Researcher: The target is VacJ, a bacterial protein, and this sequence may be just one domain of it: MLNRSALILRYKEPAVRWINKADPNPDGPAITLDDVNEERTVYLIDEEVADTPEQLRKWVKANFRPLFESELGGWYVDPDLWPRKLTLKLFDEWFTVECHTMIFDTVGGPIEDDEI

The starting design is a 94-residue minibinder: MLNSVEFERKVKPGGELIIIFKIFREGKEIGTASIRISSPVPEDELEELIKKIRKIVLSFLEKKSVNLYYLKQALKKLLSKYGFVRFSFSSSNQ

The two are predicted to dock like this:
Amino acid sequence: MLNRSALILRYKEPAVRWINKADPNPDGPAITLDDVNEERTVYLIDEEVADTPEQLRKWVKANFRPLFESELGGWYVDPDLWPRKLTLKLFDEWFTVECHTMIFDTVGGPIEDDEI
Amino acid sequence: MLNSVEFERKVKPGGELIIIFKIFREGKEIGTASIRISSPVPEDELEELIKKIRKIVLSFLEKKSVNLYYLKQALKKLLSKYGFVRFSFSSSNQ
Repeated sequence: MLNRSALILRYKEPAVRWINKADPNPDGPAITLDDVNEERTVYLIDEEVADTPEQLRKWVKANFRPLFESELGGWYVDPDLWPRKLTLKLFDEWFTVECHTMIFDTVGGPIEDDEI
Repeated sequence: MLNSVEFERKVKPGGELIIIFKIFREGKEIGTASIRISSPVPEDELEELIKKIRKIVLSFLEKKSVNLYYLKQALKKLLSKYGFVRFSFSSSNQ
């Protein structure tokens, strides 16, 4: 079992509305909540962060902005399309924080980051 | 300045194909993407595939709002005949 916890951001309706509104000439059907939440980024965090809900919330309060920027950059490269202020209130309106503590590596050997 | 895409390709032992491309918008590198195809692709077919990928990416770069989800879906549709395809994108912005 790895010495990490996995943090996942599940999208809520306000985030999906922004995704669709920021592209006035979409190249396909409107993007749905189910579309977005089908595959989510897994953020590895220190294992002890997930020891209690209070520790997790404290970590989120301190670290939400890099996570928010990571998600926004996954939709639109141009920051002019992003919300002007990335606040914790907005983060909480857009995302549910899901955290998992039991992570097993079934492959073995070194884990590599290809950093492309 | 012009939009462009620069391609690199790698064939892993066992025949896995990796296509890496850097995306430039108006001369500025905005990101790098990679595509993994689990089986060999003949050289003639590969060259035609790269031309099709370039066309799709360039068409998306002409738009004011570049939605990476739709770009990814368009590339997945093009590549669906090759079986399992893994797509990733890394932004170059700070």

Where does it sit?

Modeller: On a site comprising the target's loop from Asp23 to Ile31, a largely hydrophobic patch from Gly74 to Val77, and Asp114 and Ile116 in its tail. All structures and effects on binding here are computed predictions, not measurements.

Researcher: Is the binder variant Asn67Leu+Tyr70Ile+Ser88Val a gain, a loss or neutral for binding?

Modeller: A large predicted loss. Originally, binder Asn67 hydrogen-bonds to target Tyr76, binder Tyr70 lies along the target loop and bonds to its Pro29 backbone, and binder Ser88 grazes the tail. The replacement side chains cannot hydrogen-bond, which may matter, but the variant has no reliable placement.

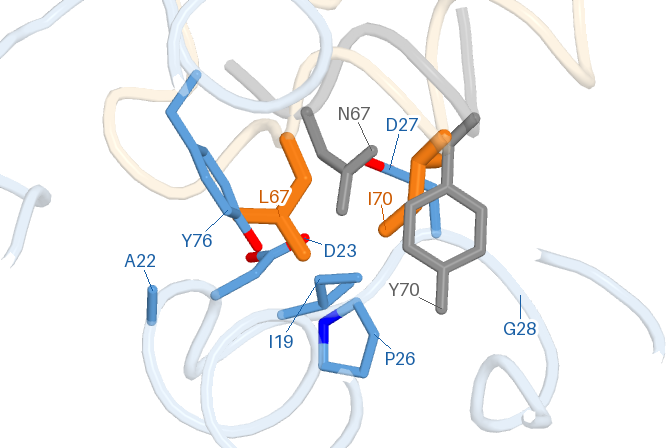
Tyr70Ile and Asn67Leu overlaid on the earlier pose, with old side chains gray, new ones orange, and target residues including Asp27 and Tyr76 blue. In every panel, a dashed line is a polar contact in that particular model; a bond that most other predictions lack is treated as absent in the text.

Researcher: Would Arg36Lys+Val66Ile+Tyr70Arg make binding worse or better?

Modeller: Better, as modelled, so it becomes the running best. Binder Lys36 keeps the salt bridge to target Asp114, and position 66 remains peripheral. Binder Arg70 covers less of the loop than tyrosine but retains target Ile31 and the Pro29 backbone bond. Its charge may suit this acidic loop, though no substitution is isolated.

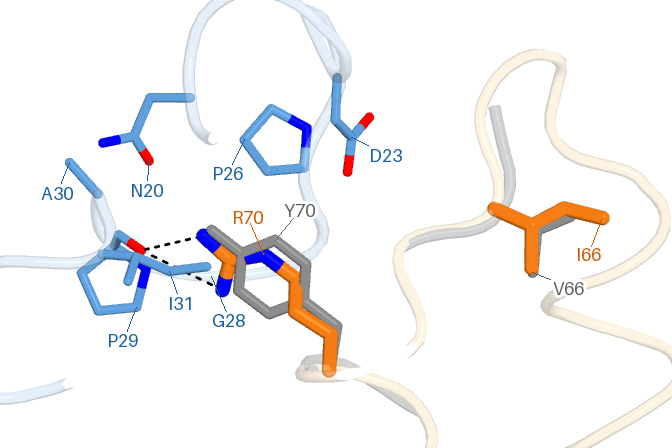
Tyr70Arg and Val66Ile with target Asp23, Pro29 and Ile31.

Researcher: Does Arg70Gln improve binding?

Modeller: No, predicted binding is much worse. Glutamine loses the bond to target Pro29 and only brushes Ile31, probably because it is too short. Binder Leu68 also stops packing against target Trp75.

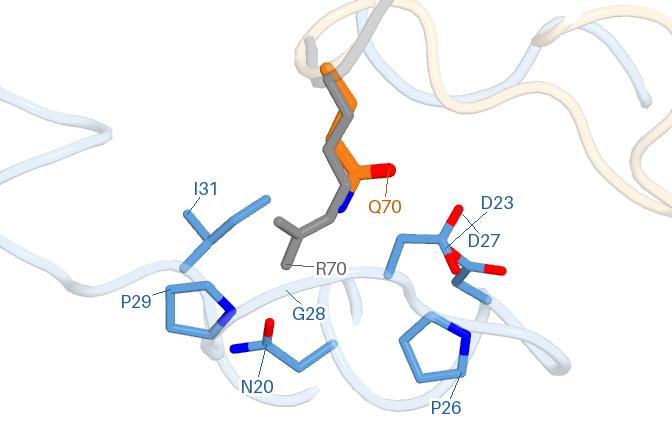
Arg70Gln with target Asp27, Pro29 and Ile31.

Researcher: How would you label Arg70Met: gain, loss or neutral?

Modeller: A predicted loss. Methionine still rests against target Ile31 but cannot donate a hydrogen bond to the Pro29 backbone. Hydrophobic contact seems to do only part of arginine's job.

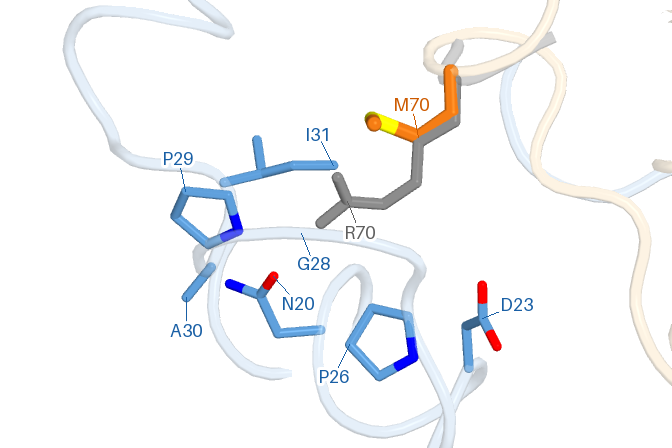
Arg70Met with target Pro29 and Ile31.

Researcher: Would Ser90Gly make this binder worse or better?

Modeller: Neither, by prediction. In the running best, this strand position makes no lasting target contact as serine or glycine, and serine stays.

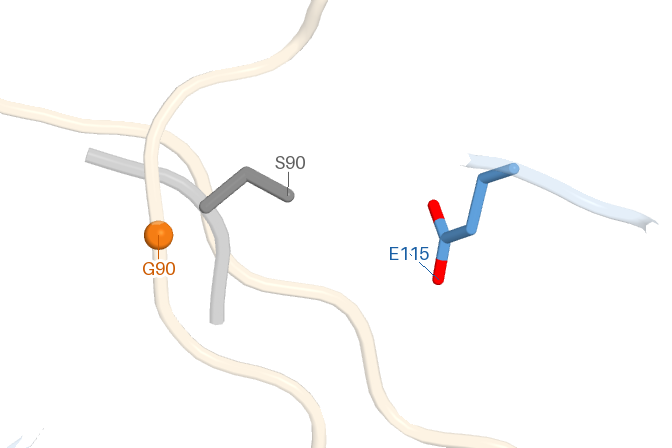
Ser90Gly with target Glu115.

Researcher: Does Lys36Asn+Asn67His+Asn93Asp improve binding?

Modeller: No, it is expected to weaken it. Binder position 36 loses its salt bridge to target Asp114. Binder His67 lies against target Asp23, Trp75 and Tyr76 but lacks asparagine's hydrogen bond, while its neighbour Leu68 loses its packing against target Trp75. Binder position 93 has no steady contact either way.

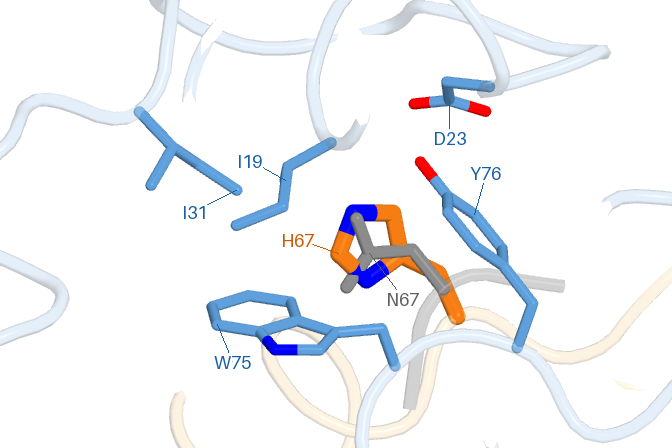
Asn67His with target Asp23, Trp75 and Tyr76.

Researcher: And Lys36Asn alone: gain, loss or neutral?

Modeller: Neutral in the prediction, and not kept. The bridge to target Asp114 disappears, while binder Thr32 meets target Ile116 and binder Lys72 pairs with target Glu39. That lost bridge looks dispensable, making Asn67His the likelier cause of the preceding loss.

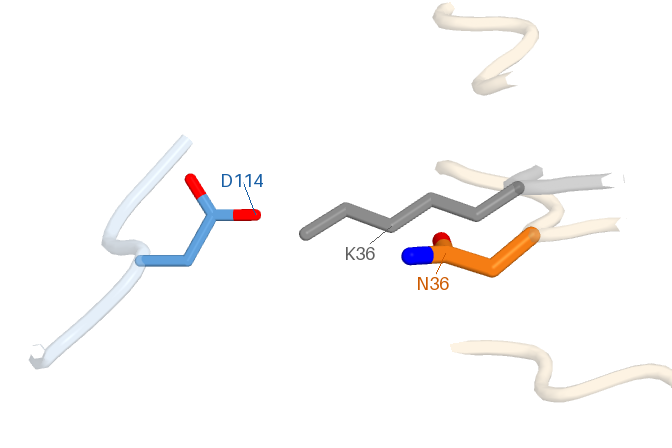
Lys36Asn with target Asp114.

Researcher: Would binding be worse or better with Tyr69Val?

Modeller: Far worse, as computed. Binder Tyr69, on the second helix, packs against target Ile31 and Trp75, whereas the valine variant finds no dependable pose. Valine is probably too small to span the pair, and it is also less suited to a helix.

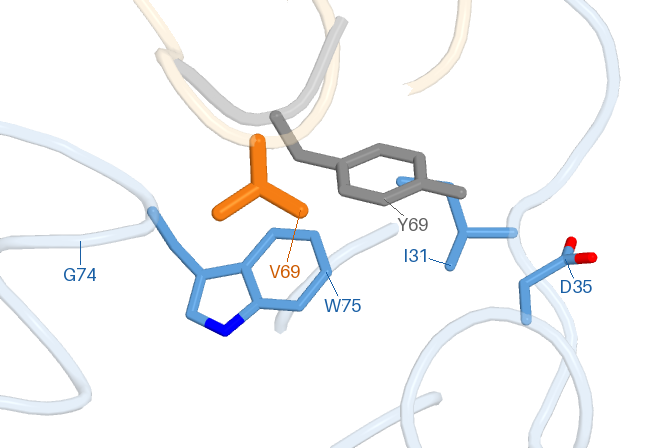
Tyr69Val with target Ile31 and Trp75.

Researcher: Does Lys63Pro+Asn67Phe+Arg70Tyr strengthen binding?

Modeller: No, predicted binding falls sharply, and the pose is uncertain. The variant removes the side chains that form a salt bridge with target Asp27 and a hydrogen bond with target Tyr76. Tyrosine at binder position 70 was accommodated at the start, so suspicion falls more on the other two substitutions.

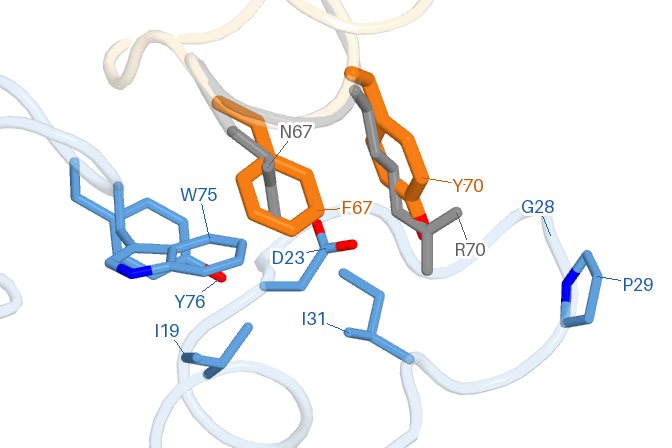
Asn67Phe and Arg70Tyr with target Pro29, Ile31 and Tyr76.

Researcher: Is Ser91Arg a gain, a loss or neutral?

Modeller: A predicted gain, and the new running best. On the binder's fourth strand, serine scarcely reaches target Val77, whereas arginine lies against target Trp82. Its length probably helps, and its flat, charged tip suits an aromatic ring. Binder Thr32 also picks up target Ile116.

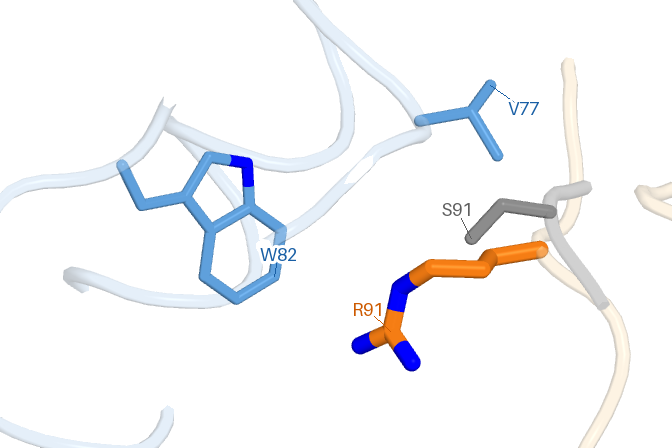
Ser91Arg with target Val77 and Trp82.

Researcher: Would Arg70Asp leave binding worse or better?

Modeller: Much worse, the model predicts. Aspartate gives up target Gly28 and the Pro29 backbone bond, and only skims Ile31. It is short, and its negative charge is probably unwelcome near target Asp23 and Asp27.

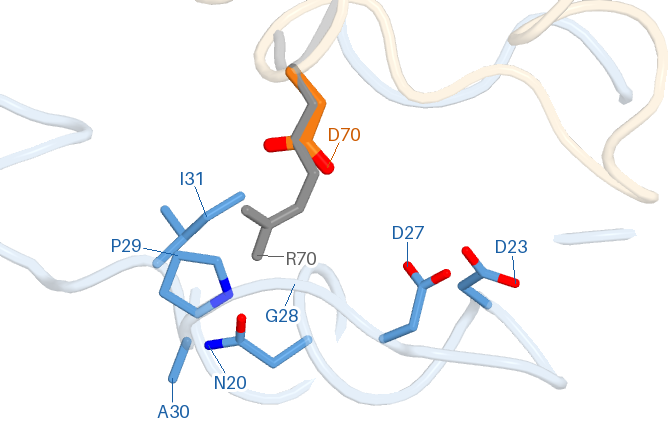
Arg70Asp with target Asp23, Asp27, Pro29 and Ile31.

Researcher: Does Ser65Val improve binding?

Modeller: Yes, by prediction, and it joins the running best. This binder loop position loses a hydrogen bond to the backbone of target Ala22, keeps target Asp23 and Tyr76, and adds target Leu81. The extra hydrophobic packing apparently outweighs the lost bond.

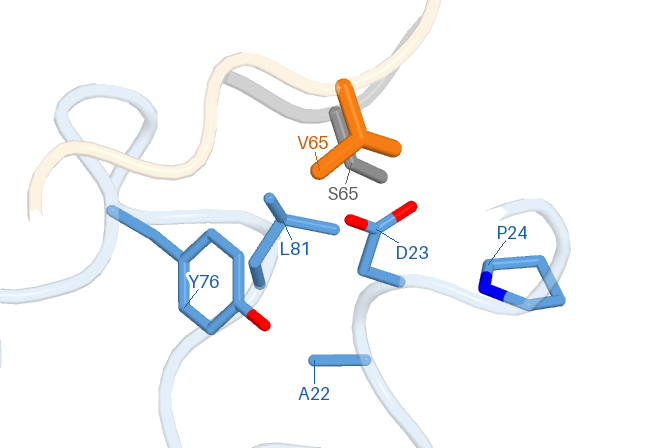
Ser65Val with target Ala22, Tyr76 and Leu81.

Researcher: Gain, loss or neutral for Tyr69Phe+Arg70Tyr+Lys72Arg?

Modeller: A computed loss. Binder Phe69 retains target Ile31 and Trp75, and binder Tyr70 spreads along the target loop with the Pro29 bond intact. However, position 70 loses its charge, and binder Arg72 drops the salt bridge lysine makes to target Glu39. Either could contribute, as could the missing hydroxyl at binder position 69.

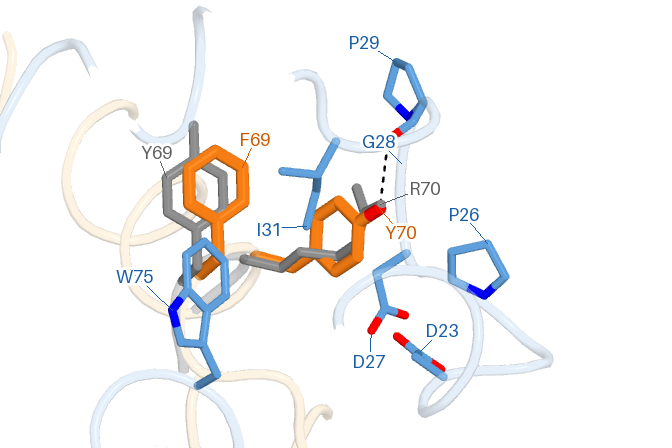
Arg70Tyr and Tyr69Phe with target Asp27, Pro29, Ile31 and Trp75.

Researcher: Would Asn67Tyr+Leu68Phe+Arg91Gln bind worse or better?

Modeller: Far worse in the prediction, with no trustworthy placement. In the running best, binder Leu68 nestles against target Gly74, Trp75 and Val77, bonding backbone to backbone with Trp75. Binder Asn67 holds target Tyr76, and binder Arg91 now lies against target Val77 and Pro79. Two new rings may crowd this patch, and glutamine has less reach, but the effects cannot be separated.

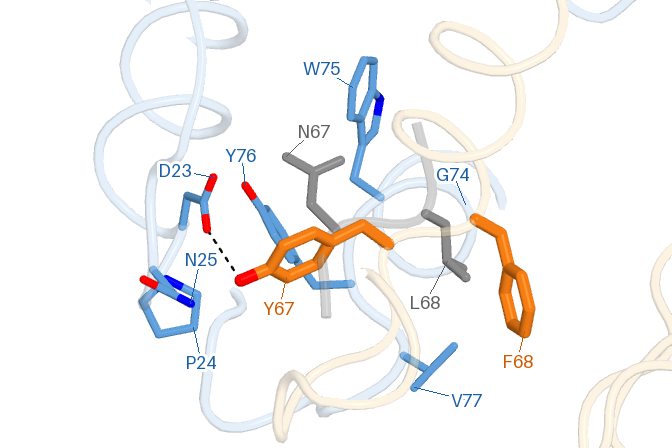
Asn67Tyr and Leu68Phe with target Gly74, Trp75, Tyr76 and Val77.

Researcher: Does Arg9His+Phe21Met+Ser88Glu help binding?

Modeller: No, it is modelled as roughly neutral and is not carried forward. None of these binder strand positions consistently touches the target, before or after.

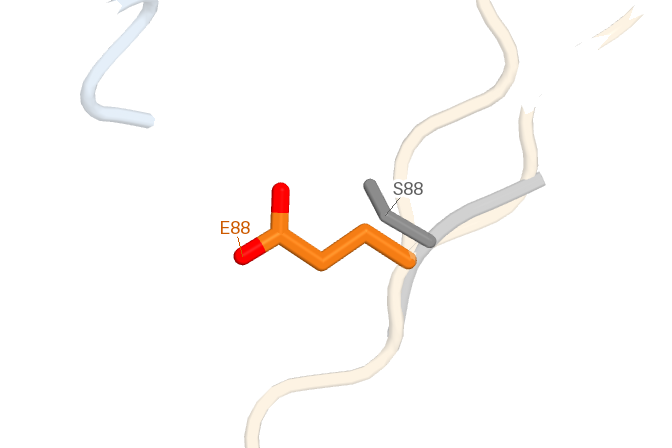
Ser88Glu, with no target residue close enough to draw.

Researcher: Which label fits Ser92Ala: gain, loss or neutral?

Modeller: Neutral, as predicted. Neither side chain engages the target from this loop. The bridge between binder Arg86 and target Asp114 goes without evident cost, and the running best stands.

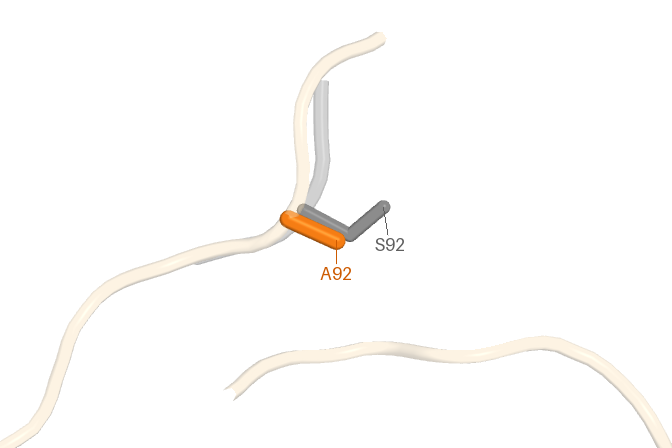
Ser92Ala, with no target residue within drawing range.

Researcher: Would Glu8Lys make binding worse or better?

Modeller: Neither, as computed, so glutamate stays. The reversed charge on the binder's first strand has no steady target partner, although binder Lys12 gains a bridge to target Asp114.

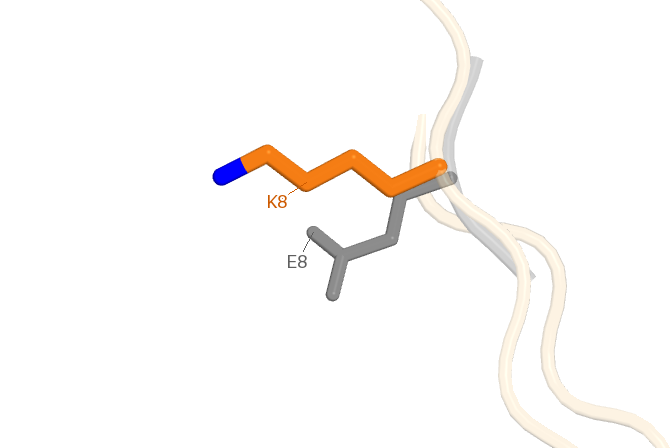
Glu8Lys, with no target residue near enough to show.

Researcher: Does Ser80Lys improve binding?

Modeller: No, predicted binding is about the same, and it is not kept. Neither residue holds the target from this part of the second helix. Elsewhere, binder Ser34 meets target Ile116 without apparent benefit.

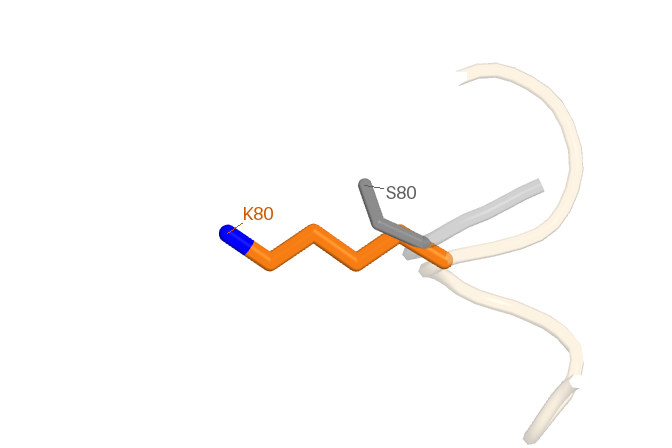
Ser80Lys, with no target residue close enough to appear.

Researcher: Is Glu8Lys+Val11Ala+Ile20Lys a gain, a loss or neutral?

Modeller: Neutral, by prediction. Binder positions 8 and 11 make no lasting contact, and binder Lys20 touches target Ile116 as isoleucine did, presumably through its hydrocarbon stem. Target Asp114 loses its bridge with binder Arg86 and gains packing from binder Lys36.

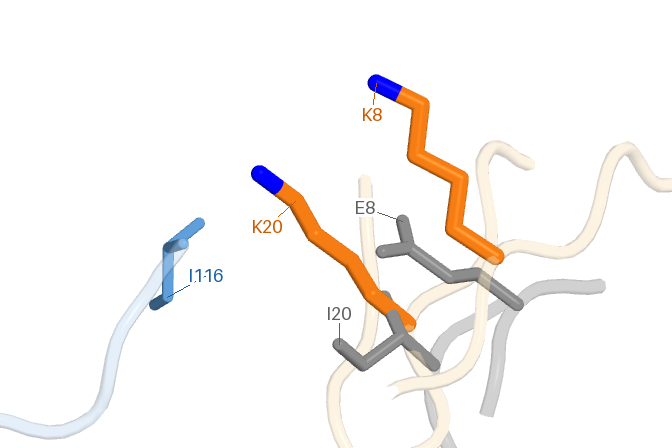
Ile20Lys and Glu8Lys with target Ile116.

Researcher: Which design comes out best overall?

Modeller: The one carrying Arg36Lys+Ser65Val+Val66Ile+Tyr70Arg+Ser91Arg. It has a confidently modelled interface and is predicted to bind far better than the start: MLNSVEFERKVKPGGELIIIFKIFREGKEIGTASIKISSPVPEDELEELIKKIRKIVLSFLEKKVINLYRLKQALKKLLSKYGFVRFSFSRSNQ

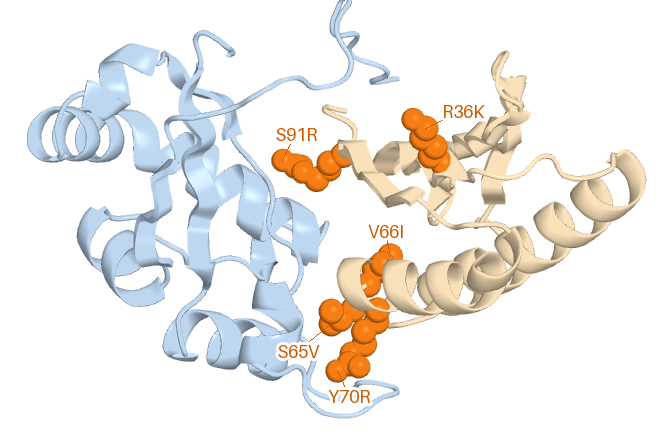
The final complex, with the target pale blue, the binder pale orange and side chains that differ from the start as orange spheres.

Researcher: What does this target want from a binder?

Modeller: The predictions favor an interface centred on binder positions 65 to 70. That means a small hydrophobic residue at 65 reaching target Leu81, and an aromatic ring at 69 spanning target Ile31 and Trp75. At binder position 70 they favor arginine, long and positive, covering target Ile31 while bonding to the Pro29 backbone. Binder Asn67 and Leu68 look worth keeping against the hydrophobic patch, though they change only in combinations. Binder Arg91 extends the interface over target Val77 and Pro79.

Binder Lys63 and Lys72 pair with target Asp27 and Glu39, but their individual worth is untested, and contacts with the target's tail come and go with little predicted effect. The predictions argue against glutamine, methionine or aspartate at binder position 70, valine at 69 and, more tentatively, bulky rings at 67 and 68.